User: The target is a DUF1440 domain-containing protein from Flavobacteriaceae.

Target sequence: MFLEHLKSNPTINNKTTRSLIAGAIGGLAGGAVKGLVEYFLPVRKAENRSAQLKILDHLSTKITGTPISVQNEELAEQLVNFPVGASAGAAYGYGKKDKDELNLAQGIIMGTSTWISTHQTSLPILGLKDKPTDVPIKMQANELIAHVLFGITTELVRNKVNQRLKK

Starting minibinder: MEKYFKIQEDQLEFIKKLADANGGDDENLIFLYDYNYGMYVINKTIYKLFLDFFKDFKKKNPKKGYSDDDVKEMAALLMLAMIEAQ

In silico complex, binder last:
Amino acid sequence: MFLEHLKSNPTINNKTTRSLIAGAIGGLAGGAVKGLVEYFLPVRKAENRSAQLKILDHLSTKITGTPISVQNEELAEQLVNFPVGASAGAAYGYGKKDKDELNLAQGIIMGTSTWISTHQTSLPILGLKDKPTDVPIKMQANELIAHVLFGITTELVRNKVNQRLKK
Amino acid sequence: MEKYFKIQEDQLEFIKKLADANGGDDENLIFLYDYNYGMYVINKTIYKLFLDFFKDFKKKNPKKGYSDDDVKEMAALLMLAMIEAQ
């Protein structure tokens, strides 16, 4: 009885799966929008290597003995960026599984909180990014704008996909 | 909404733990990503999967001389690369 009750709870499983899928698709769309925004609103000086590539250089050096080659920079970033967008969106959608109505404020909060917890704190503390006090305010504003638009796009697309999957 | 304020507090605790790890014990690097709504569990699980992957990689490459600290660092680097893509 107890084991069968756990196996046969389709409301939890359907809601969770639907929320994960809708969130993942939302995050892919949000990631694409964020990338486009950062193309027009630069987040770092042109001569500076991205924090993502600096991180991947360290990992590549530990595995192969050399940093990421110039030829492979775009491929390395793409291999991380696509799964990250999907994963971040899935986690966001999972967190909304019990309250799945459209809420753009939640999208904004998610994008802003991500920016604070990564680019403003953990990455500088780890030495993978310059301290916020050493980065031009314009580039910090651009970075925040990109993350806010990521959050908004993720929520908009999550809601549309979620509604279609409820059918 | 009150259920999810603890997640924000856990986010602040994660930042404190990350700062301590740079100068102290490197055990249990836990990347508490936003969010209020469930990111904590997924990030911890993903880090554990990366840790297990690099433990196996160390075993398969004994001549490379990887330490247990190298395994933790490689897992953390991959996790951070994924967070930075955000």
């Amino acid at each position: 009885m107890f084991l069968e009750h756990l196996k046969s709870n389709p409301t939890i499983n359907n809601k969770t799966t639907r929320s994960l899928i809708a969130g993942a698709i939302g995050g892919l769309a949000g990631g694409a929008v964020k990338g486009l925004v950062e193309y027009f609103l630069p987040v770092r000086k042109a001569e500076n290597r991205s924090a993502q590539l600096k991180i991947l250089d360290h990992l590549s050096t530990k595995i192969t003995g050399t940093p990421i080659s110039v030829q492979n920079e775009e491929l390395a970033e793409q291999l991380v960026n696509f799964p990250v967008g999907a994963s971040a969106g899935a986690a966001y959608g999972y967190g909304k599984k019990d309250k799945d109505e459209l809420n753009l404020a939640q999208g904004i909060i998610m994008g802003t909180s991500t920016w604070i917890s990564t680019h403003q704190t953990s990455l500088p503390i780890l030495g993978l990014k310059d301290k916020p006090t050493d980065v031009p305010i314009k580039m910090q504003a651009n970075e925040l704008i990109a993350h806010v638009l990521f959050g908004i796009t993720t929520e908009l697309v999550r809601n549309k996909v979620n509604q279609r999957l409820k059918k | 909404m009150e259920k999810y304020f603890k997640i924000q507090e856990d986010q602040l605790e994660f930042i404190k733990k990350l700062a301590d790890a740079n100068g102290g014990d490197d055990e249990n690097l836990i990347f508490l990503y936003d969010y209020n709504y469930g990111m904590y569990v997924i990030n911890k699980t993903i880090y554990k999967l990366f840790l297990d992957f690099f433990k196996d990689f160390k075993k398969k490459n004994p001549k490379k001389g990887y330490s247990d600290d190298d395994v933790k660092e490689m897992a953390a680097l991959l996790m951070l690369a994924m967070i930075e893509a955000q």

Reply: All structures and binding effects here are computed estimates, untested by experiment.

User: What happens if the binder takes three swaps: lysine 64 to leucine in a loop, plus leucine 77 to alanine and leucine 80 to isoleucine in helix 3?

Reply: The predicted effect is negative. Originally, Lys64 hydrogen-bonds to the target's Ile63 backbone, Leu77 rests against its Ile55, His58 and Leu59, and Leu80 meets its Ile55. The variant has no reliable bound structure. Alanine may leave a hydrophobic gap, but no swap is isolated.

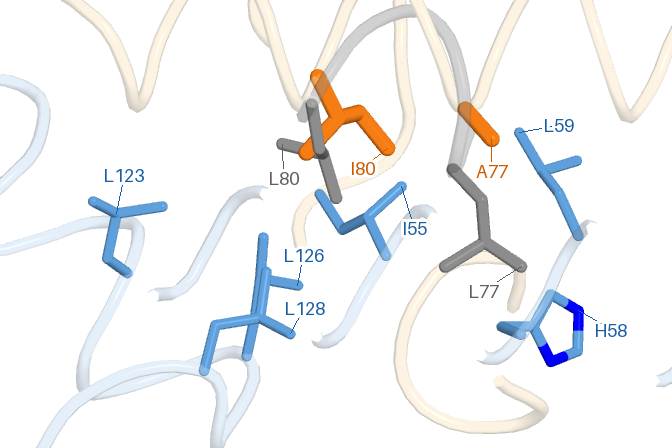
Leucine 77 to alanine and leucine 80 to isoleucine near target Ile55, His58 and Leu59, with old side chains gray, new ones orange and target residues blue. Only one of the repeated predictions is pictured each time, with dashes for its possible hydrogen bonds; the text goes by what most predictions agree on, which may be fewer bonds.

User: And phenylalanine 54 to leucine, in helix 2?

Reply: It is predicted to be harmful. Phe54 covers the target's Leu59 and Ile63, and with leucine the binding position becomes uncertain. Both side chains are hydrophobic, so the ring's size or flat shape probably matters.

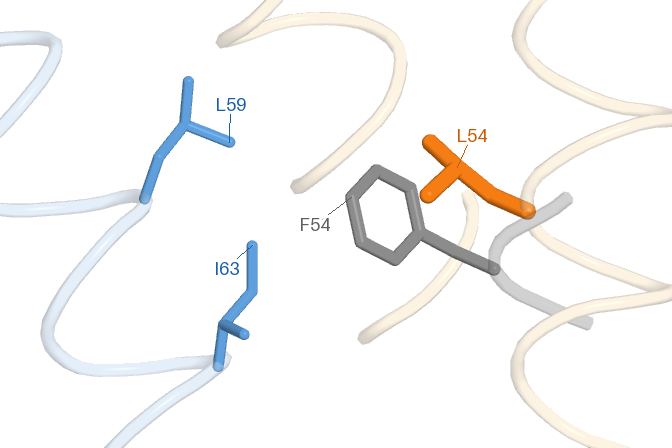
Phenylalanine 54 to leucine beside target Leu59 and Ile63.

User: What about alanine 81 to lysine, in helix 3?

Reply: This is expected to be a weaker binder. Ala81 nestles against the target's Ile55 and Leu56, while the lysine variant finds no convincing fit. A long, charged side chain likely suits this snug, nonpolar spot poorly.

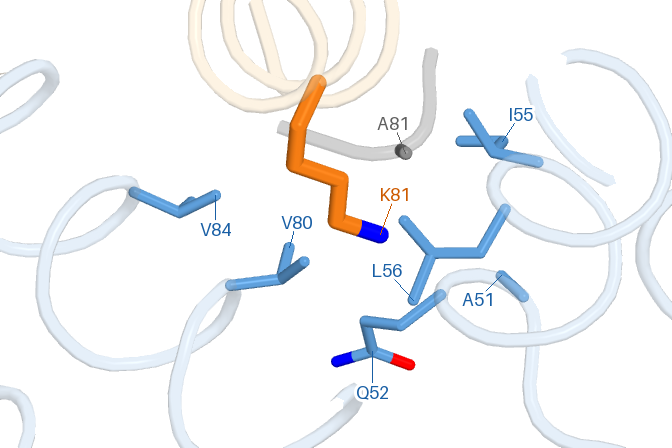
Alanine 81 to lysine near target Gln52, Ile55 and Leu56.

User: How does tyrosine 37 to glutamine, in helix 2, compare?

Reply: The swap is predicted to be harmless, though no real help. Neither residue holds a lasting target contact, which may explain the tolerance. The binder shifts, and its Gln86 gains a backbone hydrogen bond with target His119. The starting design remains the running best.

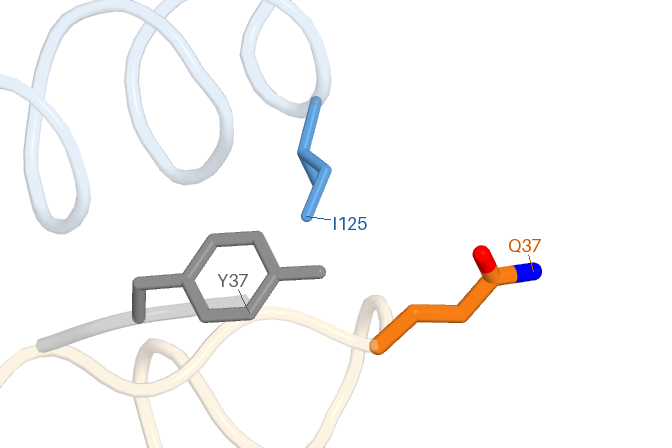
Tyrosine 37 to glutamine near target Ile125, with the old binder overlaid on the new pose.

User: Suppose we combine tyrosine 37 to tryptophan, phenylalanine 57 to isoleucine and glutamate 73 to arginine?

Reply: That gives a predicted loss. In helix 2, Tyr37 has no regular partner, but Phe57 leans on target Ile63. In helix 3, Glu73 forms a salt bridge with target Lys62. No dependable complex emerges after the swaps. Losing the ring or reversing the charge could each contribute.

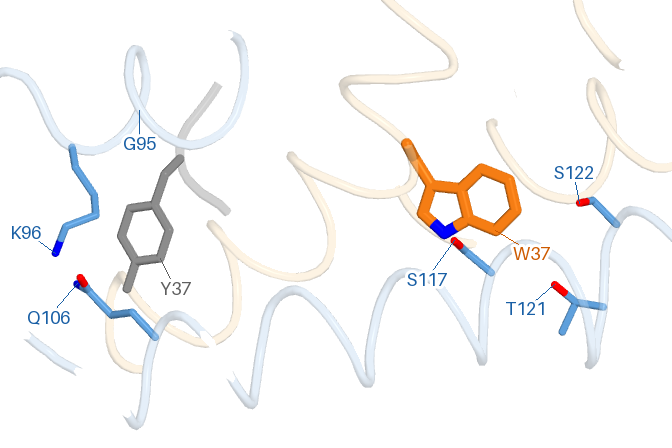
Tyrosine 37 to tryptophan, overlaid on the earlier pose, with target Ser117, Thr121 and Ser122.

User: What does tyrosine 66 to glutamate do, in the loop before helix 3?

Reply: Its predicted effect is negative. Tyr66 hydrogen-bonds to the backbone of target Lys62, and the variant's placement is unclear. Glutamate might seem a good match for lysine, but it is shorter and normally cannot donate a hydrogen bond, so it probably cannot replace tyrosine.

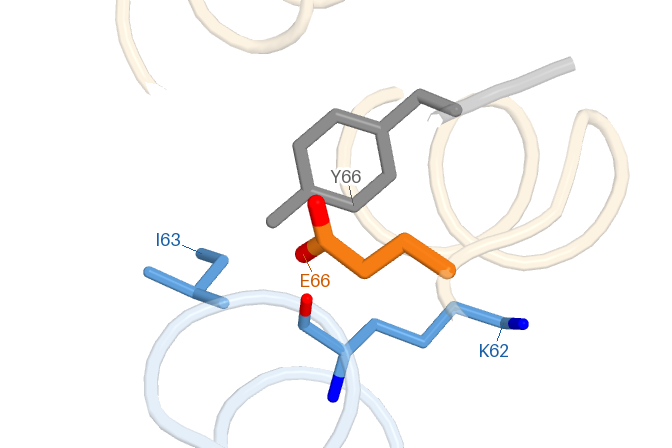
Tyrosine 66 to glutamate, overlaid on the earlier pose, near target Lys62 and Ile63.

User: And glutamate 73 to arginine alone?

Reply: A weaker binder is expected. Glu73 lies against target Lys62 and pairs with its charge, whereas arginine yields no trustworthy arrangement. Attraction presumably turns into repulsion. This swap could be enough to explain the earlier loss in the design that included it.

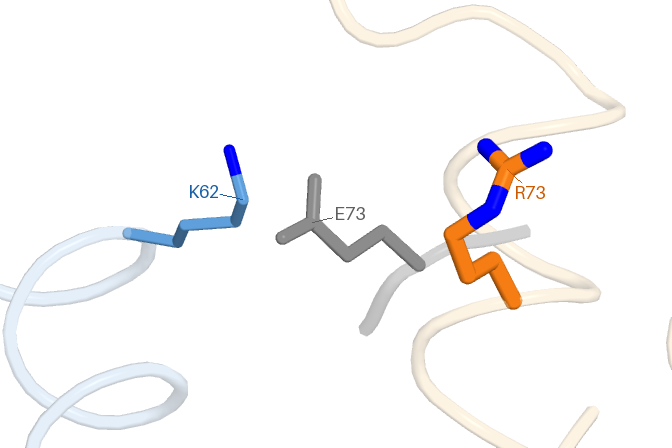
Glutamate 73 to arginine, overlaid on the earlier pose, beside target Lys62.

User: What about tyrosine 35 to lysine in helix 2, with isoleucine 83 to phenylalanine and alanine 85 to isoleucine in helix 3?

Reply: Together they are predicted to be harmful. Tyr35 only grazes target Gln106 and Met110, and Ile83 brushes target Thr118. Ala85 sits against the target's Asn81 and Val84, with a backbone hydrogen bond to its Lys34. The variant has no well-defined fit. Extra bulk may crowd the helix end, though the cause is unresolved.

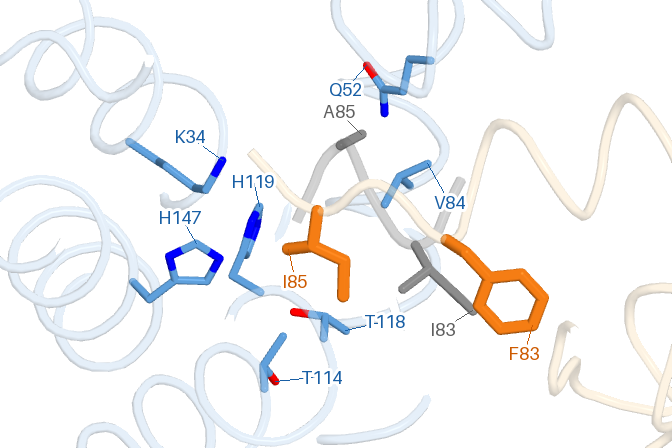
Alanine 85 to isoleucine and isoleucine 83 to phenylalanine near target Lys34, Val84 and Thr118.

User: How about alanine 19 to leucine in helix 1, tyrosine 37 to phenylalanine and methionine 82 to alanine in helix 3?

Reply: The predicted effect is about neutral, so none is kept. Position 19 has no consistent target contact either way. The binder moves, Phe37 skims target Ser117, and Ala82 hardly reaches target Val80 and Val84, which Met82 presses against. Methionine's packing seems dispensable in this combination.

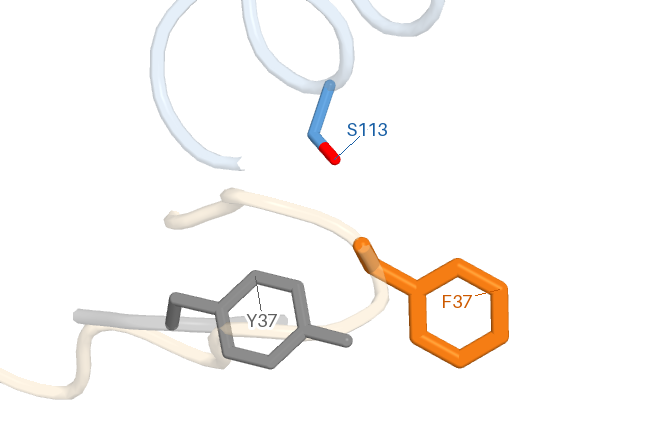
Tyrosine 37 to phenylalanine near target Ser113, with the old binder overlaid on the new pose.

User: And tyrosine 4 to phenylalanine in helix 1, with leucine 80 to methionine and methionine 82 to alanine?

Reply: This brings a predicted gain and becomes the running best, carrying all three swaps forward. Position 4 has no stable target contact before or after. Met80 keeps leucine's contact with target Ile55, while Ala82 again only brushes target Val80 and Val84. The binder repositions, bringing its Tyr37 against target Lys54 and Ile55. The new seating may help, but no single swap can take credit.

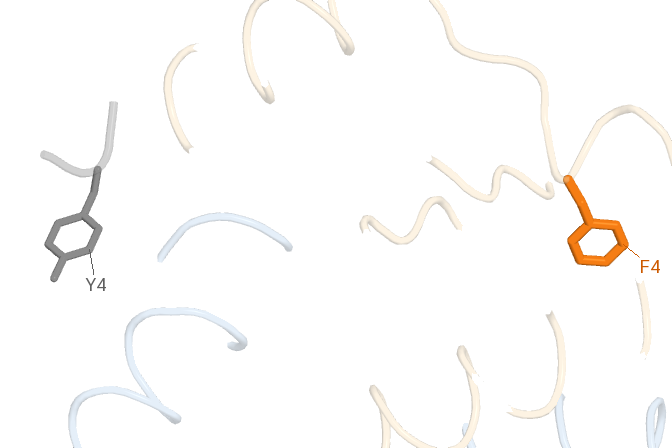
Tyrosine 4 to phenylalanine, with the old binder overlaid on the new pose and no target residue close enough to draw.

User: From there, what about tyrosine 66 to leucine, glutamate 73 to methionine and alanine 82 to asparagine?

Reply: The predicted loss is large. Tyr66 bonds to the target's Lys62 backbone, and Glu73 pairs with that lysine while now also hydrogen-bonding to target His58. Their nonpolar replacements can do neither job, and asparagine puts a polar group near target Val80 and Val84. Any of these could underlie the lack of a credible complex.

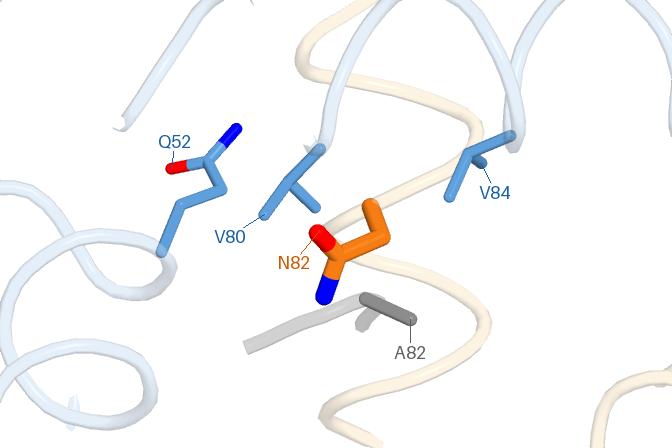
Alanine 82 to asparagine near target Gln52, Val80 and Val84.

User: What if we make phenylalanine 14 to glycine in helix 1, glutamate 73 to aspartate and alanine 81 to glutamate?

Reply: Expect a much weaker binder, with no settled position on the target. In the running best, Phe14 touches target Ile125, Glu73 engages target His58 and Lys62, and Ala81 meets target Leu56 while its backbone bonds to target Gln52. Glycine may loosen the helix, aspartate may fall short, and glutamate may bury a charge. Their shares cannot be separated.

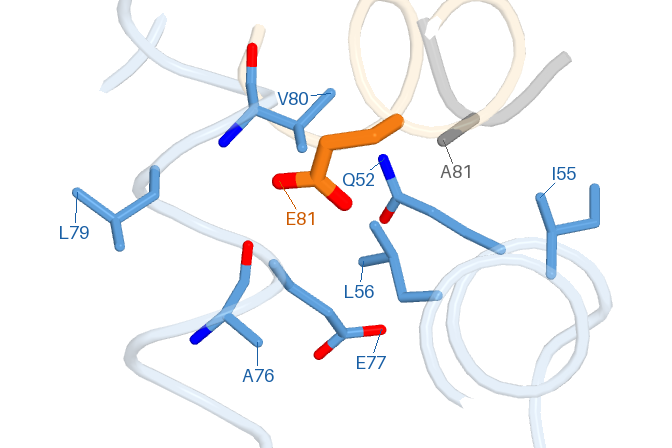
Alanine 81 to glutamate, overlaid on the earlier pose, near target Gln52, Leu56 and Val80.

User: And tyrosine 37 to phenylalanine by itself?

Reply: The predicted effect is essentially nil, and tyrosine stays. Both rings lie against the target's Lys54, Ile55 and His58. Phenylalanine drops the hydrogen bond to His58, suggesting that this bond adds little.

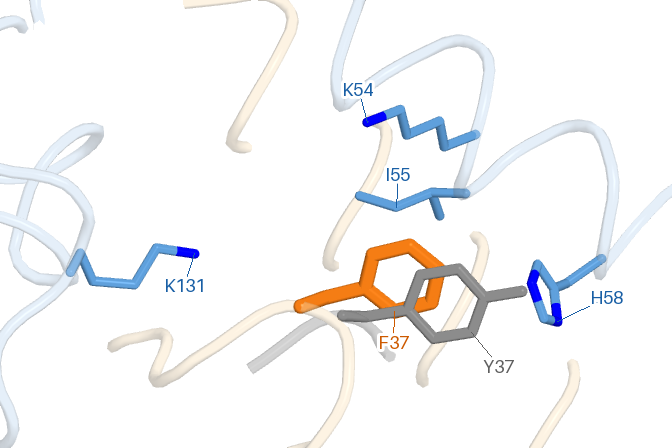
Tyrosine 37 to phenylalanine beside target Lys54, Ile55 and His58.

User: What does leucine 78 to tyrosine do, in helix 3?

Reply: It is predicted to be harmful. Tyr78 keeps leucine's contact with target Leu59, reaches target Leu79 and Val80, and hydrogen-bonds to the Leu79 backbone. The binder's Ala81 also gains target Ile55 and Val80, but its Ala85 loses target Asn81 and Val84. The larger ring may unseat the helix end, outweighing the new contacts.

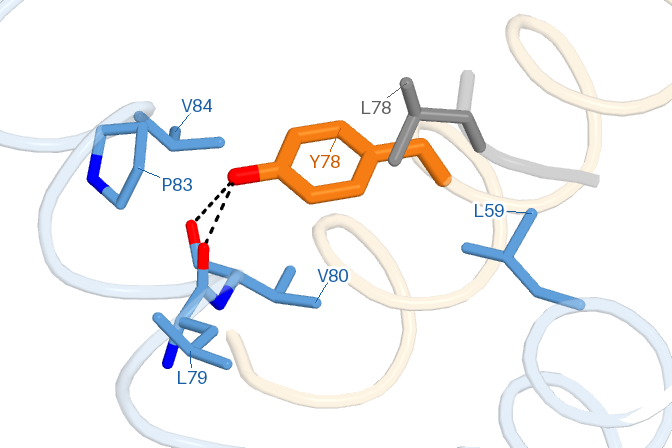
Leucine 78 to tyrosine near target Leu59, Leu79 and Val80.

User: How about tyrosine 40 to isoleucine in helix 2, lysine 64 to serine and methionine 80 to glutamate?

Reply: The predicted effect is strongly negative. Tyr40 lightly touches target Ile55 and Leu128, Lys64 bonds to the target's Ile63 backbone, and Met80 rests on target Ile55. The variant cannot be placed reliably. A charge against Ile55 is a plausible cause, though the other swaps may contribute.

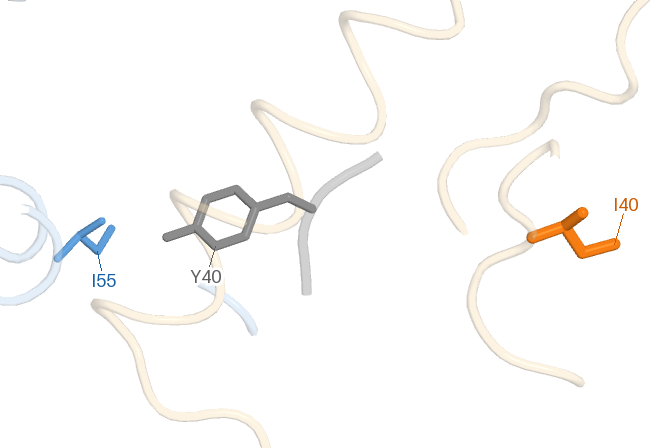
Tyrosine 40 to isoleucine, overlaid on the earlier pose, near target Ile55.

User: And isoleucine 30 to lysine, in helix 2?

Reply: A large predicted gain makes this the running best, so Lys30 is kept. Neither residue has a persistent target contact, but the binder shifts. Its Lys3 and Phe4 gain target Leu126, and Phe4 also meets target Ser122. Meanwhile, its Tyr37 leaves target Lys54 and Ile55, and its Ala85 loses the bond to target Lys34. The effect appears indirect, and the contacts do not explain why lysine favors this arrangement.

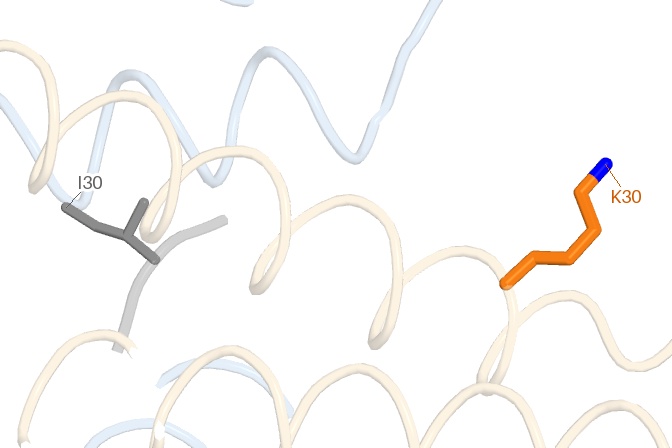
Isoleucine 30 to lysine, with the old binder overlaid on the new pose and no target residue close enough to draw.

User: What about tyrosine 35 to isoleucine?

Reply: That design is expected to be a weaker binder. Tyr35 now sits against the target's Ala91, Tyr92 and Met110 and hydrogen-bonds to its Thr114. Isoleucine retains only Tyr92 and Met110. Although the binder's Gln86 gains target Thr118, its Asn28, Phe31 and Asp34 lose target Gln106, Met110 and Lys97, respectively. Tyrosine's reach and hydroxyl probably help anchor this stretch of helix 2.

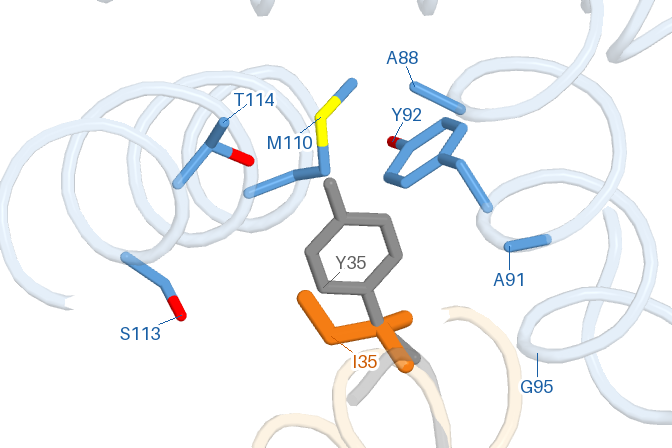
Tyrosine 35 to isoleucine near target Ala91, Tyr92, Met110 and Thr114.

User: Which design is best overall?

Reply: The one carrying tyrosine 4 to phenylalanine, isoleucine 30 to lysine, leucine 80 to methionine and methionine 82 to alanine. It has a confidently modeled interface and is predicted to bind far more strongly than the start.

Final sequence: MEKFFKIQEDQLEFIKKLADANGGDDENLKFLYDYNYGMYVINKTIYKLFLDFFKDFKKKNPKKGYSDDDVKEMAALLMMAAIEAQ

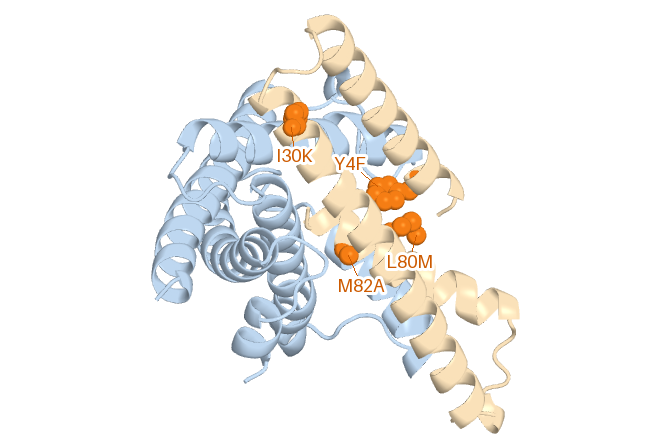
The final complex, with the target pale blue, the binder pale orange and side chains that differ from the start as orange spheres.

User: What does this target want from a binder?

Reply: The predictions favor hydrophobic cover for the target's Ile55, Leu56, Leu59 and Ile63, supplied by binder Phe54, Met74, Leu77, Leu78, Met80 and a small Ala81. Target Lys62 suits acidic partners at binder positions 70 and 73, and its backbone suits the hydrogen bond from binder Tyr66.

In the final model, the binder's aromatic Phe31 and Tyr35 cover target Tyr92 and Met110, with Tyr35 also bonding to target Thr114. The binder's nonpolar Phe4 and Ile7 meet target Ser122 and Leu126. Lysine is favored over isoleucine at binder position 30 despite having no steady contact, while position 37 tolerates glutamine or phenylalanine in the settings tried.

On the binder, the predictions argue against arginine at 73, lysine at 81, glutamate at 66, tyrosine at 78, and replacing the rings at 35 and 54 with smaller aliphatic side chains.